# Side-chain substitutions in a minibinder against a bacterial thioesterase

The site on this bacterial thioesterase posed a mixed chemical problem: hydrophobic side chains, carried largely on loops, lay among positively charged arginines. A binder had to cover the nonpolar surface while accommodating the neighbouring charges and backbone polar groups. All structures and binding outcomes described here were computed predictions, not measurements.

Target sequence: MSENDWHETKIRVRYKDTDRMGVVYYGNYLTYFEIGRAELMRDLGFPYSAFESDGYSLVVTEANAKYHSNVGYDTLVTVRTKIIDLRLVRVSFKYEIVDEQYGLLVSGYTVHACINSNSKPMRIPPELRKIMEENLLCAGFYE

Starting 86-residue minibinder: MSEEEDEKLAEEIFEAAVRILEKDPNIELKKSRVEVEAIGEKLFIGLRVRYIRKDENGENTPYKRDEDYELTREEAKKLLEELKKQ

Computed backbone of the complex, before any changes:
């Protein structure tokens, strides 16, 4: 993780991501959040692709995005992702999407609930919780 | 049922659960906590108990006890009443 506690993922804006105005369709920024979150989880040793075989999922229950600026096709943006709240069942992530030239484009957060294969709430698995908690403590958000 | 009521119930369960440990003169309770999260009709309660136990040689050993419950509020109240009887 970096010195400012953000995990960073680079995304090249593709033509299919843009709308008729030539900028990223606002809904696609939520897909960029997902990509950043997925890469953070992979780097923690818990790739999303393994969740179903491990008997659980982290499902989005809430998403928030604030749009400060926008960019077009072929722009290289950075998705910054961090864990900001860790509970027994739920975990929340904060995001910033930035362009090196124009600064902050989008900010927001998502809230997730851990569910089992029957779509019932369950505790975040202990191994995953331990890694997430350690990530929070290293970042200095949790006392 | 409010979040404050759920937290108070979880705290009461925590206090009742550790009371027996506090009676043992060879046990020193360390920083411990309880977590609670309500999802629909269920309370998820996590007890995080930390203590030191002195053995017969006077040596201190640290212990961690993590206990996790998934209970309805009625089941949690029943648990509290059972713990109070001990």
């Amino acid at each position: 993780m970096s010195e400012n506690d953000w995990h960073e993922t680079k995304i090249r804006v593709r033509y299919k991501d843009t709308d008729r105005m030539g900028v990223v369709y606002y809904g696609n920024y939520l897909t960029y959040f997902e990509i950043g979150r997925a890469e953070l989880m992979r780097d923690l040793g818990f790739p999303y692709s393994a969740f179903e075989s491990d008997g659980y999922s982290l499902v989005v229950t809430e998403a928030n995005a604030k749009y400060h600026s926008n960019v077009g096709y072929d722009t290289l943006v950075t998705v910054r992702t961090k864990i900001i709240d860790l509970r027994l069942v739920r975990v929340s992530f904060k995001y910033e999407i930035v362009d090196e030239q124009y600064g902050l484009l989008v900010s927001g957060y998502t809230v997730h609930a851990c569910i089992n294969s029957n779509s019932k709430p369950m505790r975040i698995p202990p191994e995953l919780r331990k890694i997430m908690e350690e990530n929070l403590l290293c970042a200095g958000f949790y006392e | 049922m409010s979040e404050e009521e759920d937290e108070k119930l979880a705290e009461e369960i925590f206090e009742a659960a550790v009371r027996i440990l506090e009676k043992d003169p060879n046990i020193e309770l360390k920083k411990s906590r309880v977590e609670v999260e309500a999802i629909g009709e269920k309370l998820f309660i996590g007890l995080r108990v930390r203590y030191i136990r002195k053995d017969e040689n006077g040596e201190n050993t640290p212990y961690k006890r993590d206990e996790d419950y998934e209970l309805t509020r009625e089941e949690a109240k029943k648990l509290l009443e059972e713990l109070k009887k001990q």

On the binder's first strand, Glu37 hydrogen-bonded to the backbone of target Leu88, Val89 and Arg90 and formed a salt bridge with Arg90. Binder Ile39 and Phe44 lay against target Val89 and Pro121, while binder Arg33, Glu35 and Asp68 paired with target Glu133, Arg129 and Arg123, respectively. Each candidate was made from, and compared with, the best binder up to that point, termed the working design.

## Glu35Lys and Phe44Met

Introducing Glu35Lys and Phe44Met was predicted to lower binding sharply, and no reliable binding pose emerged. Lysine replaced the acid paired with target Arg129, and methionine replaced a ring resting on target Leu88, Val89, Pro121 and Met122. Charge repulsion and poorer packing were both plausible causes.

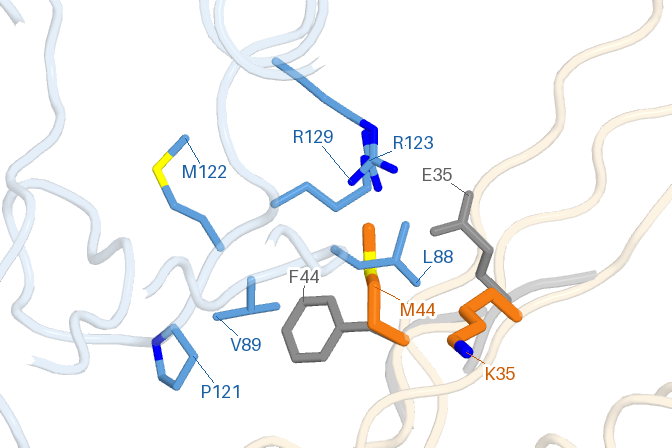
Phe44Met and Glu35Lys, overlaid on the earlier pose near target Leu88, Val89, Pro121 and Arg129, with old side chains gray, new ones orange and target residues blue. The close-ups each come from a single predicted structure, whose polar contacts are dashed; the text counts only contacts that most of the models share.

## Glu37Leu, Ile39Phe and Phe44Tyr

Compared with the working design, Glu37Leu, Ile39Phe and Phe44Tyr produced much looser predicted binding. The binder could not be placed with confidence. Leucine lacked the carboxylate that had engaged target Arg90, and the two larger side chains may have altered the fit around target Val89 and Pro121.

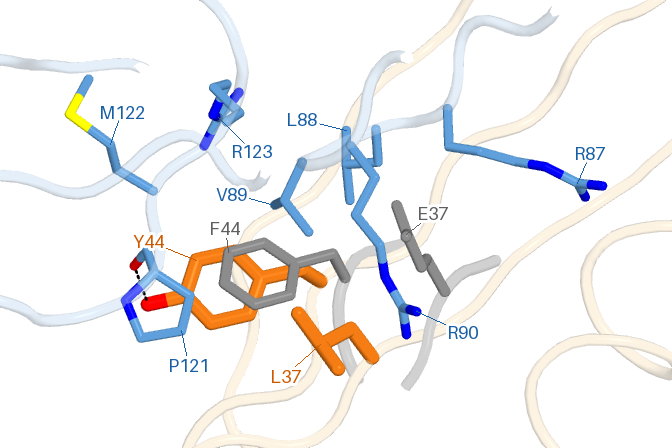
Glu37Leu and Phe44Tyr beside target Leu88, Val89, Arg90 and Pro121.

## Glu35Arg, Glu37His and Glu70Leu

Swapped into the working design, Glu35Arg, Glu37His and Glu70Leu severely impaired modelled binding, leaving the pose uncertain. Binder Glu70 had only grazed target Pro121, so removal of the acidic partners of target Arg129 and Arg90 seemed the likelier cause.

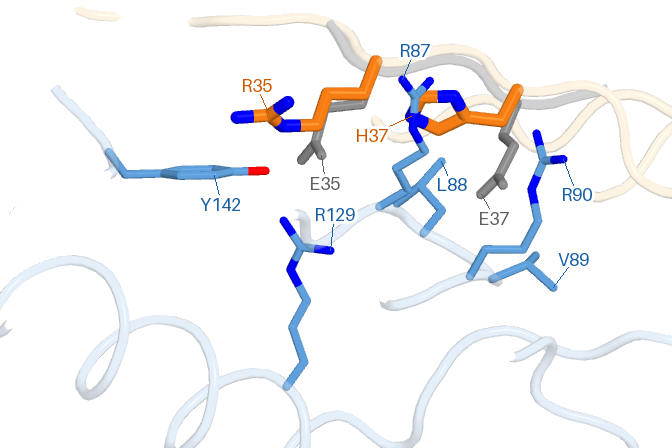
Glu37His and Glu35Arg, overlaid on the earlier pose near target Leu88, Arg90 and Arg129.

## Glu35Lys, Ala38Ser, Arg53Glu and Glu70Arg

Introducing Glu35Lys, Ala38Ser, Arg53Glu and Glu70Arg greatly lowered predicted binding and gave no dependable complex. Of these binder positions, only 35 had made substantial contact. A cation facing target Arg129 was again suspect, although its effect was not isolated.

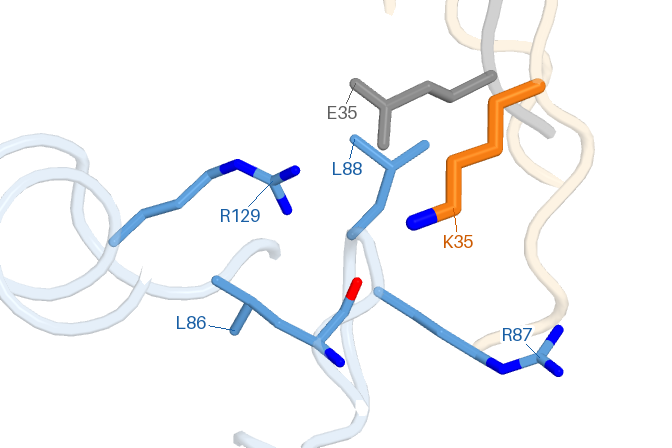
Glu35Lys, overlaid on the earlier pose near target Leu88 and Arg129.

## Glu37Asp, Asp68Arg and Tyr69Asn

Glu37Asp, Asp68Arg and Tyr69Asn produced far looser computed binding than the working design, without a trustworthy pose. The acid serving target Arg90 was shortened, and the acid paired with target Arg123 became a potentially repulsive cation. Binder Tyr69 had made only marginal contact.

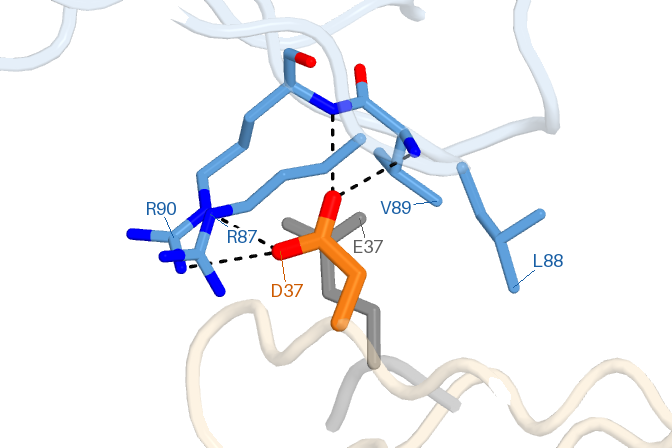
Glu37Asp beside target Arg87, Leu88, Val89 and Arg90.

## Glu37Trp, Ile39Leu and Asp68Lys

Placed in the working design, Glu37Trp, Ile39Leu and Asp68Lys strongly impaired predicted binding. No convincing arrangement was found, perhaps because target Arg90 and Arg123 both lost their counter-charges while the side chain covering target Val89 and Pro121 changed shape.

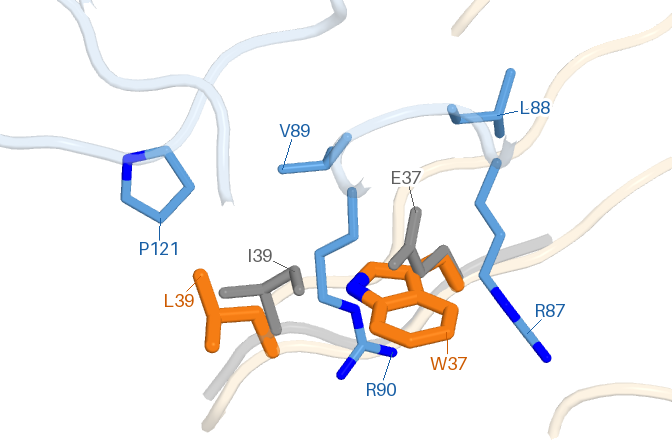
Glu37Trp and Ile39Leu, overlaid on the earlier pose near target Val89, Arg90 and Pro121.

## Arg48Gly and Asp68Tyr

Introducing Arg48Gly and Asp68Tyr was predicted to raise binding, and this candidate replaced the starting sequence as the working design. Tyrosine lay against target Arg123 without the former salt bridge. Binder Arg48 had scarcely reached target Leu88, and its removal may have made room for target Phe141, which now contacted binder Lys31 and Arg33 and hydrogen-bonded through its backbone to binder Arg50. Some packing on target Arg90 and Met122 was lost. Neither mutation could be credited alone.

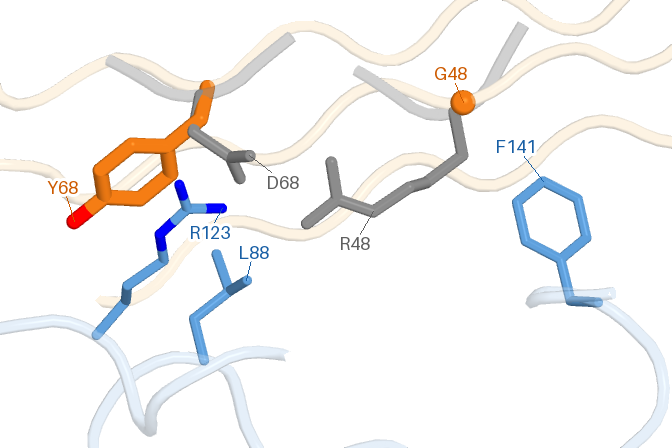
Asp68Tyr and Arg48Gly beside target Leu88, Arg123 and Phe141.

## Glu35Leu, Glu37Met, Gly46Tyr and Val49Phe

Relative to the working design, Glu35Leu, Glu37Met, Gly46Tyr and Val49Phe gave much looser modelled binding and an unresolved pose. The acids facing target Arg129 and Arg90 were both removed, and a tyrosine in place of glycine may have crowded target Leu88.

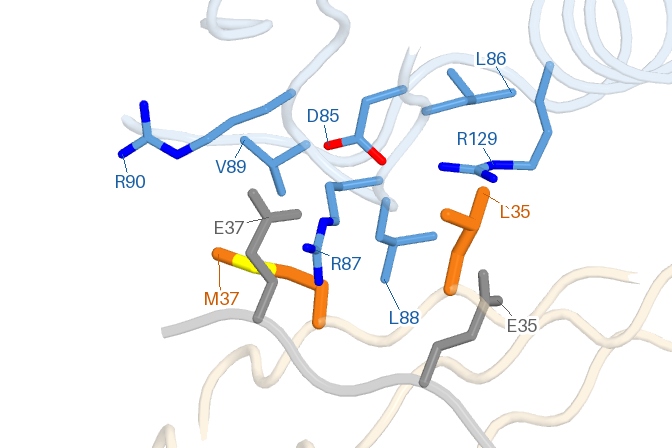
Glu37Met and Glu35Leu beside target Leu88, Val89, Arg90 and Arg129.

## Arg33Val and Glu37Asp

Swapped into the working design, Arg33Val and Glu37Asp impaired predicted binding. Aspartate kept the salt bridge to target Arg90 but lost the hydrogen bond to the target Leu88 backbone, consistent with its shorter reach. Valine made no persistent contact, whereas arginine had engaged target Glu133 and Phe141. Binder Lys31 and Arg50 also released Phe141, and a new salt bridge between binder Glu3 and target Arg87 apparently did not compensate.

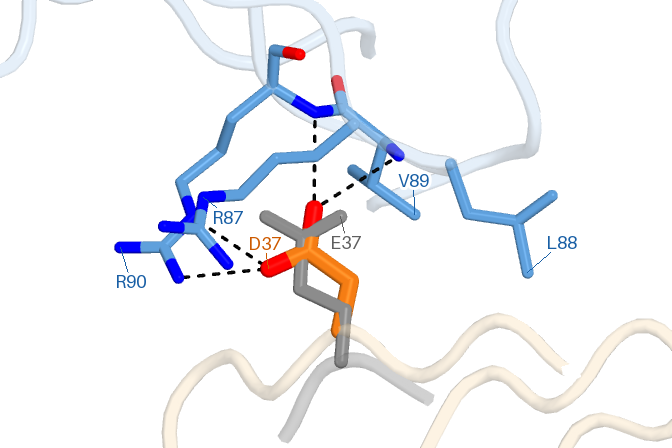
Glu37Asp with target Arg87, Leu88, Val89 and Arg90.

## Glu37Asp and Leu47Ile

Introducing Glu37Asp and Leu47Ile lowered computed binding. Binder position 47 had no stable target contact before or after, which pointed tentatively to the shorter acid. Hydrogen bonds from binder positions 37 and 50 to the backbone of target Leu88 and Phe141 were again lost, while binder Glu3 again paired with target Arg87.

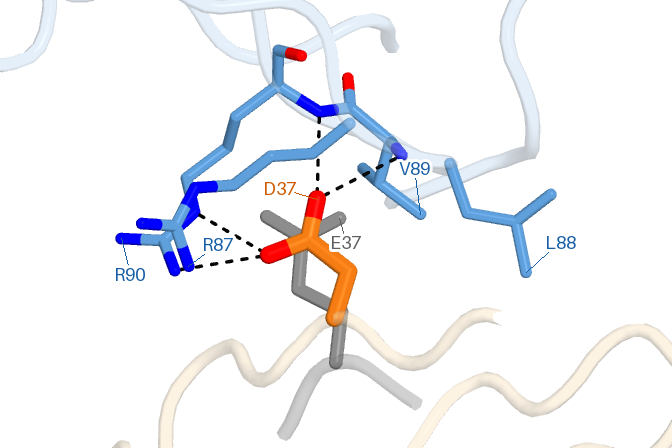
Glu37Asp against the target segment from Arg87 to Arg90.

## Lys31Met, Arg33Asn and Glu37Phe

Lys31Met, Arg33Asn and Glu37Phe produced far looser predicted binding than the working design, with no credible placement. Two residues touching target Phe141 were replaced, and phenylalanine could not have reproduced the carboxylate's polar bonds around target Arg90.

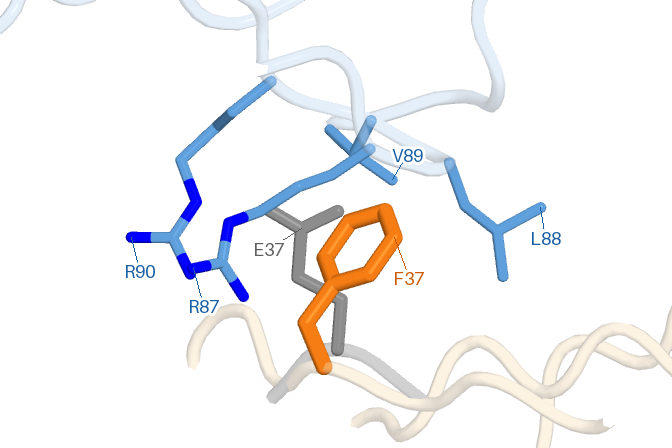
Glu37Phe, overlaid on the earlier pose near target Arg87, Leu88, Val89 and Arg90.

## Arg33Val, Gly46Ala and Leu47Ile

Placed in the working design, Arg33Val, Gly46Ala and Leu47Ile boosted modelled binding, and all three were carried forward. Alanine fitted against target Leu88 and Phe141, where glycine had offered little surface. Valine kept contact with Phe141, giving up the salt bridge to target Glu133 but removing a positive charge near target Arg129. Isoleucine only brushed Phe141.

Binder Lys31 and Glu35 gained hydrogen bonds to the backbone of target Phe141 and Leu88, respectively, while binder Arg50 lost its hold on Phe141. Because Arg33Val and Leu47Ile had each appeared in rejected candidates, their value probably depended on the accompanying residues.

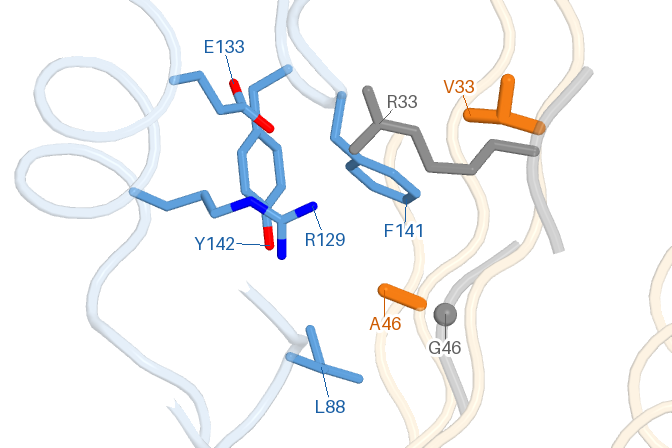
Arg33Val and Gly46Ala beside target Leu88, Arg129, Glu133 and Phe141.

## Ile45Met and Ala46Gly

Introducing Ile45Met and Ala46Gly was predicted to lower binding. Binder position 45 remained peripheral, whereas glycine gave up the packing on target Leu88 and Phe141. Binder Val33 also lost Phe141, and binder Lys31 lost its bonds to the backbone of target Gly140 and Phe141. The alanine methyl thus appeared to help seat this target loop.

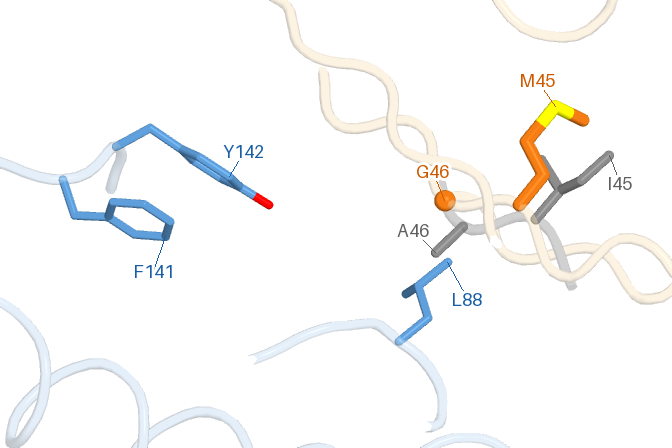
Ala46Gly and Ile45Met beside target Leu88, Phe141 and Tyr142.

## Glu35Leu, Glu37Asp, Glu41Asp and Phe44Tyr

Compared with the working design, Glu35Leu, Glu37Asp, Glu41Asp and Phe44Tyr produced tighter predicted binding, and the set was retained. Leucine forfeited the salt bridge to target Arg129 and a backbone hydrogen bond, but gave target Leu88 and Phe141 a nonpolar neighbour. Binder Asp37 kept its salt bridge to target Arg90, though not its hydrogen bond to Leu88, and binder Asp41 made no lasting contact.

Binder Asp37, Tyr44 and Tyr68 all gained packing against target Leu88, and binder Lys64 bonded to the backbone of target Tyr142. Better enclosure of Leu88 may have offset the shorter acid, although the contributions could not be separated.

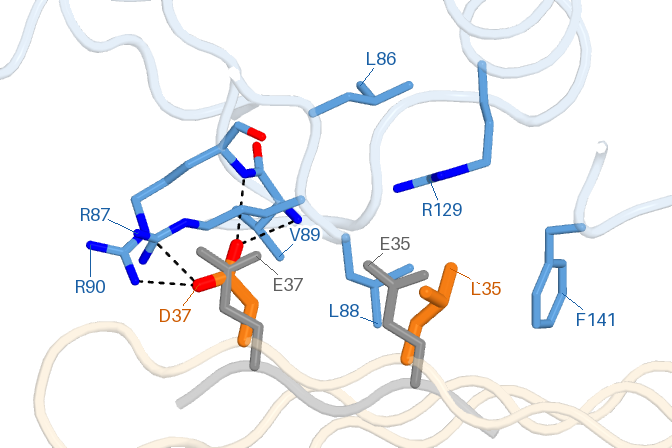
Glu37Asp and Glu35Leu beside target Leu88, Arg90, Arg129 and Phe141.

## Ile39Tyr, Tyr44Arg and Arg50Ala

Swapped into the working design, Ile39Tyr, Tyr44Arg and Arg50Ala severely impaired computed binding and left no reliable pose. Added bulk and charge probably suited target Val89 and Pro121 poorly, and alanine could not replace arginine's hydrogen bonds to the backbone of target Tyr142 and Glu143.

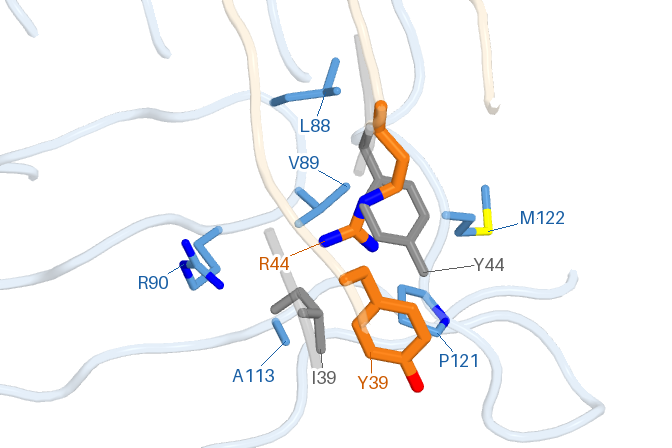
Tyr44Arg and Ile39Tyr beside target Leu88, Val89, Arg90 and Pro121.

## Leu35Val and Ile47Thr

Introducing Leu35Val and Ile47Thr greatly lowered predicted binding. Valine still met target Leu88 and Phe141, and threonine, like isoleucine, only skimmed Phe141. Binder Lys64 lost its bond to target Tyr142, while binder Glu3 gained a salt bridge with target Arg90. These modest changes did not explain the size of the loss.

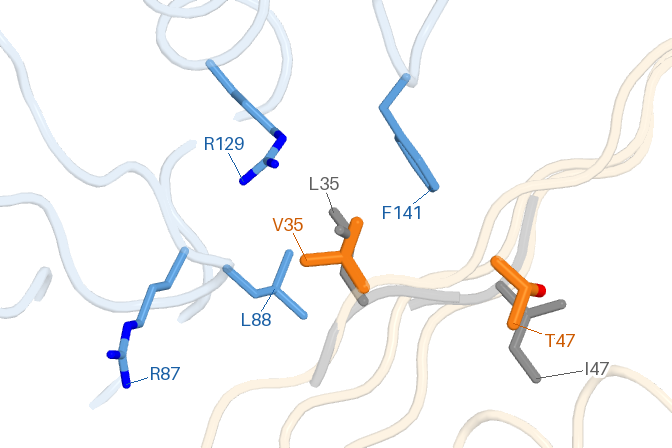
Leu35Val and Ile47Thr beside target Leu88, Arg129 and Phe141.

## Arg50Ile and Asp66Phe

Arg50Ile and Asp66Phe gave much looser modelled binding than the working design, and the binder's position became uncertain. Binder Arg50 had bonded to the backbone of target Tyr142 and Glu143, and binder Asp66 had rested against Tyr142. The nonpolar pair may have left the target's C-terminal backbone short of polar partners.

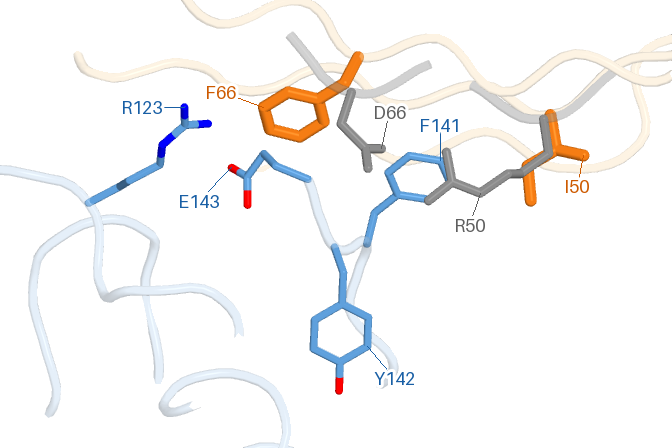
Arg50Ile and Asp66Phe beside target Arg123, Phe141, Tyr142 and Glu143.

## Final design and preferences of the site

The best design overall was the candidate that added Glu35Leu, Glu37Asp, Glu41Asp and Phe44Tyr to the earlier Arg48Gly, Asp68Tyr, Arg33Val, Gly46Ala and Leu47Ile. It was predicted to bind far better than the starting sequence, with a confidently modelled interface.

Final sequence: MSEEEDEKLAEEIFEAAVRILEKDPNIELKKSVVLVDAIGDKLYIAIGVRYIRKDENGENTPYKRDEYYELTREEAKKLLEELKKQ

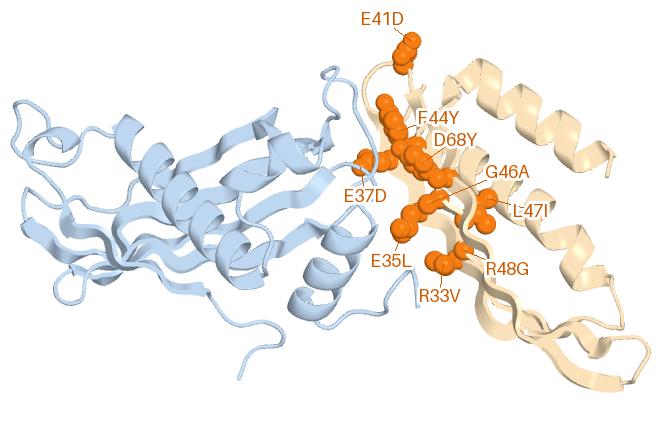
The final complex, with the target pale blue, the binder pale orange and side chains differing from the start shown as orange spheres.

The predictions favored a nonpolar centre with polar anchors, although every candidate carried several mutations and individual roles were inferred. Binder Val33, Leu35 and Ala46 covered the patch formed by target Leu88 and Phe141, binder Ile39 and Tyr44 covered target Val89 and Pro121, and binder Tyr68 spanned target Leu88 and Arg123. Every working design had an acid at position 37 to engage target Arg90 and the adjacent backbone, with aspartate favored only in the set containing Leu35 and Tyr44. Binder Lys31, Arg50 and Lys64 supplied hydrogen bonds to the target's C-terminal backbone, and binder Asp66 lay against target Tyr142.

The predictions disfavored combinations that removed the acid at binder position 37, placed cations at 35, 44 or 68, put aromatic bulk at 39 or 46, trimmed Leu35 or Ala46, or replaced Arg50 with a nonpolar residue.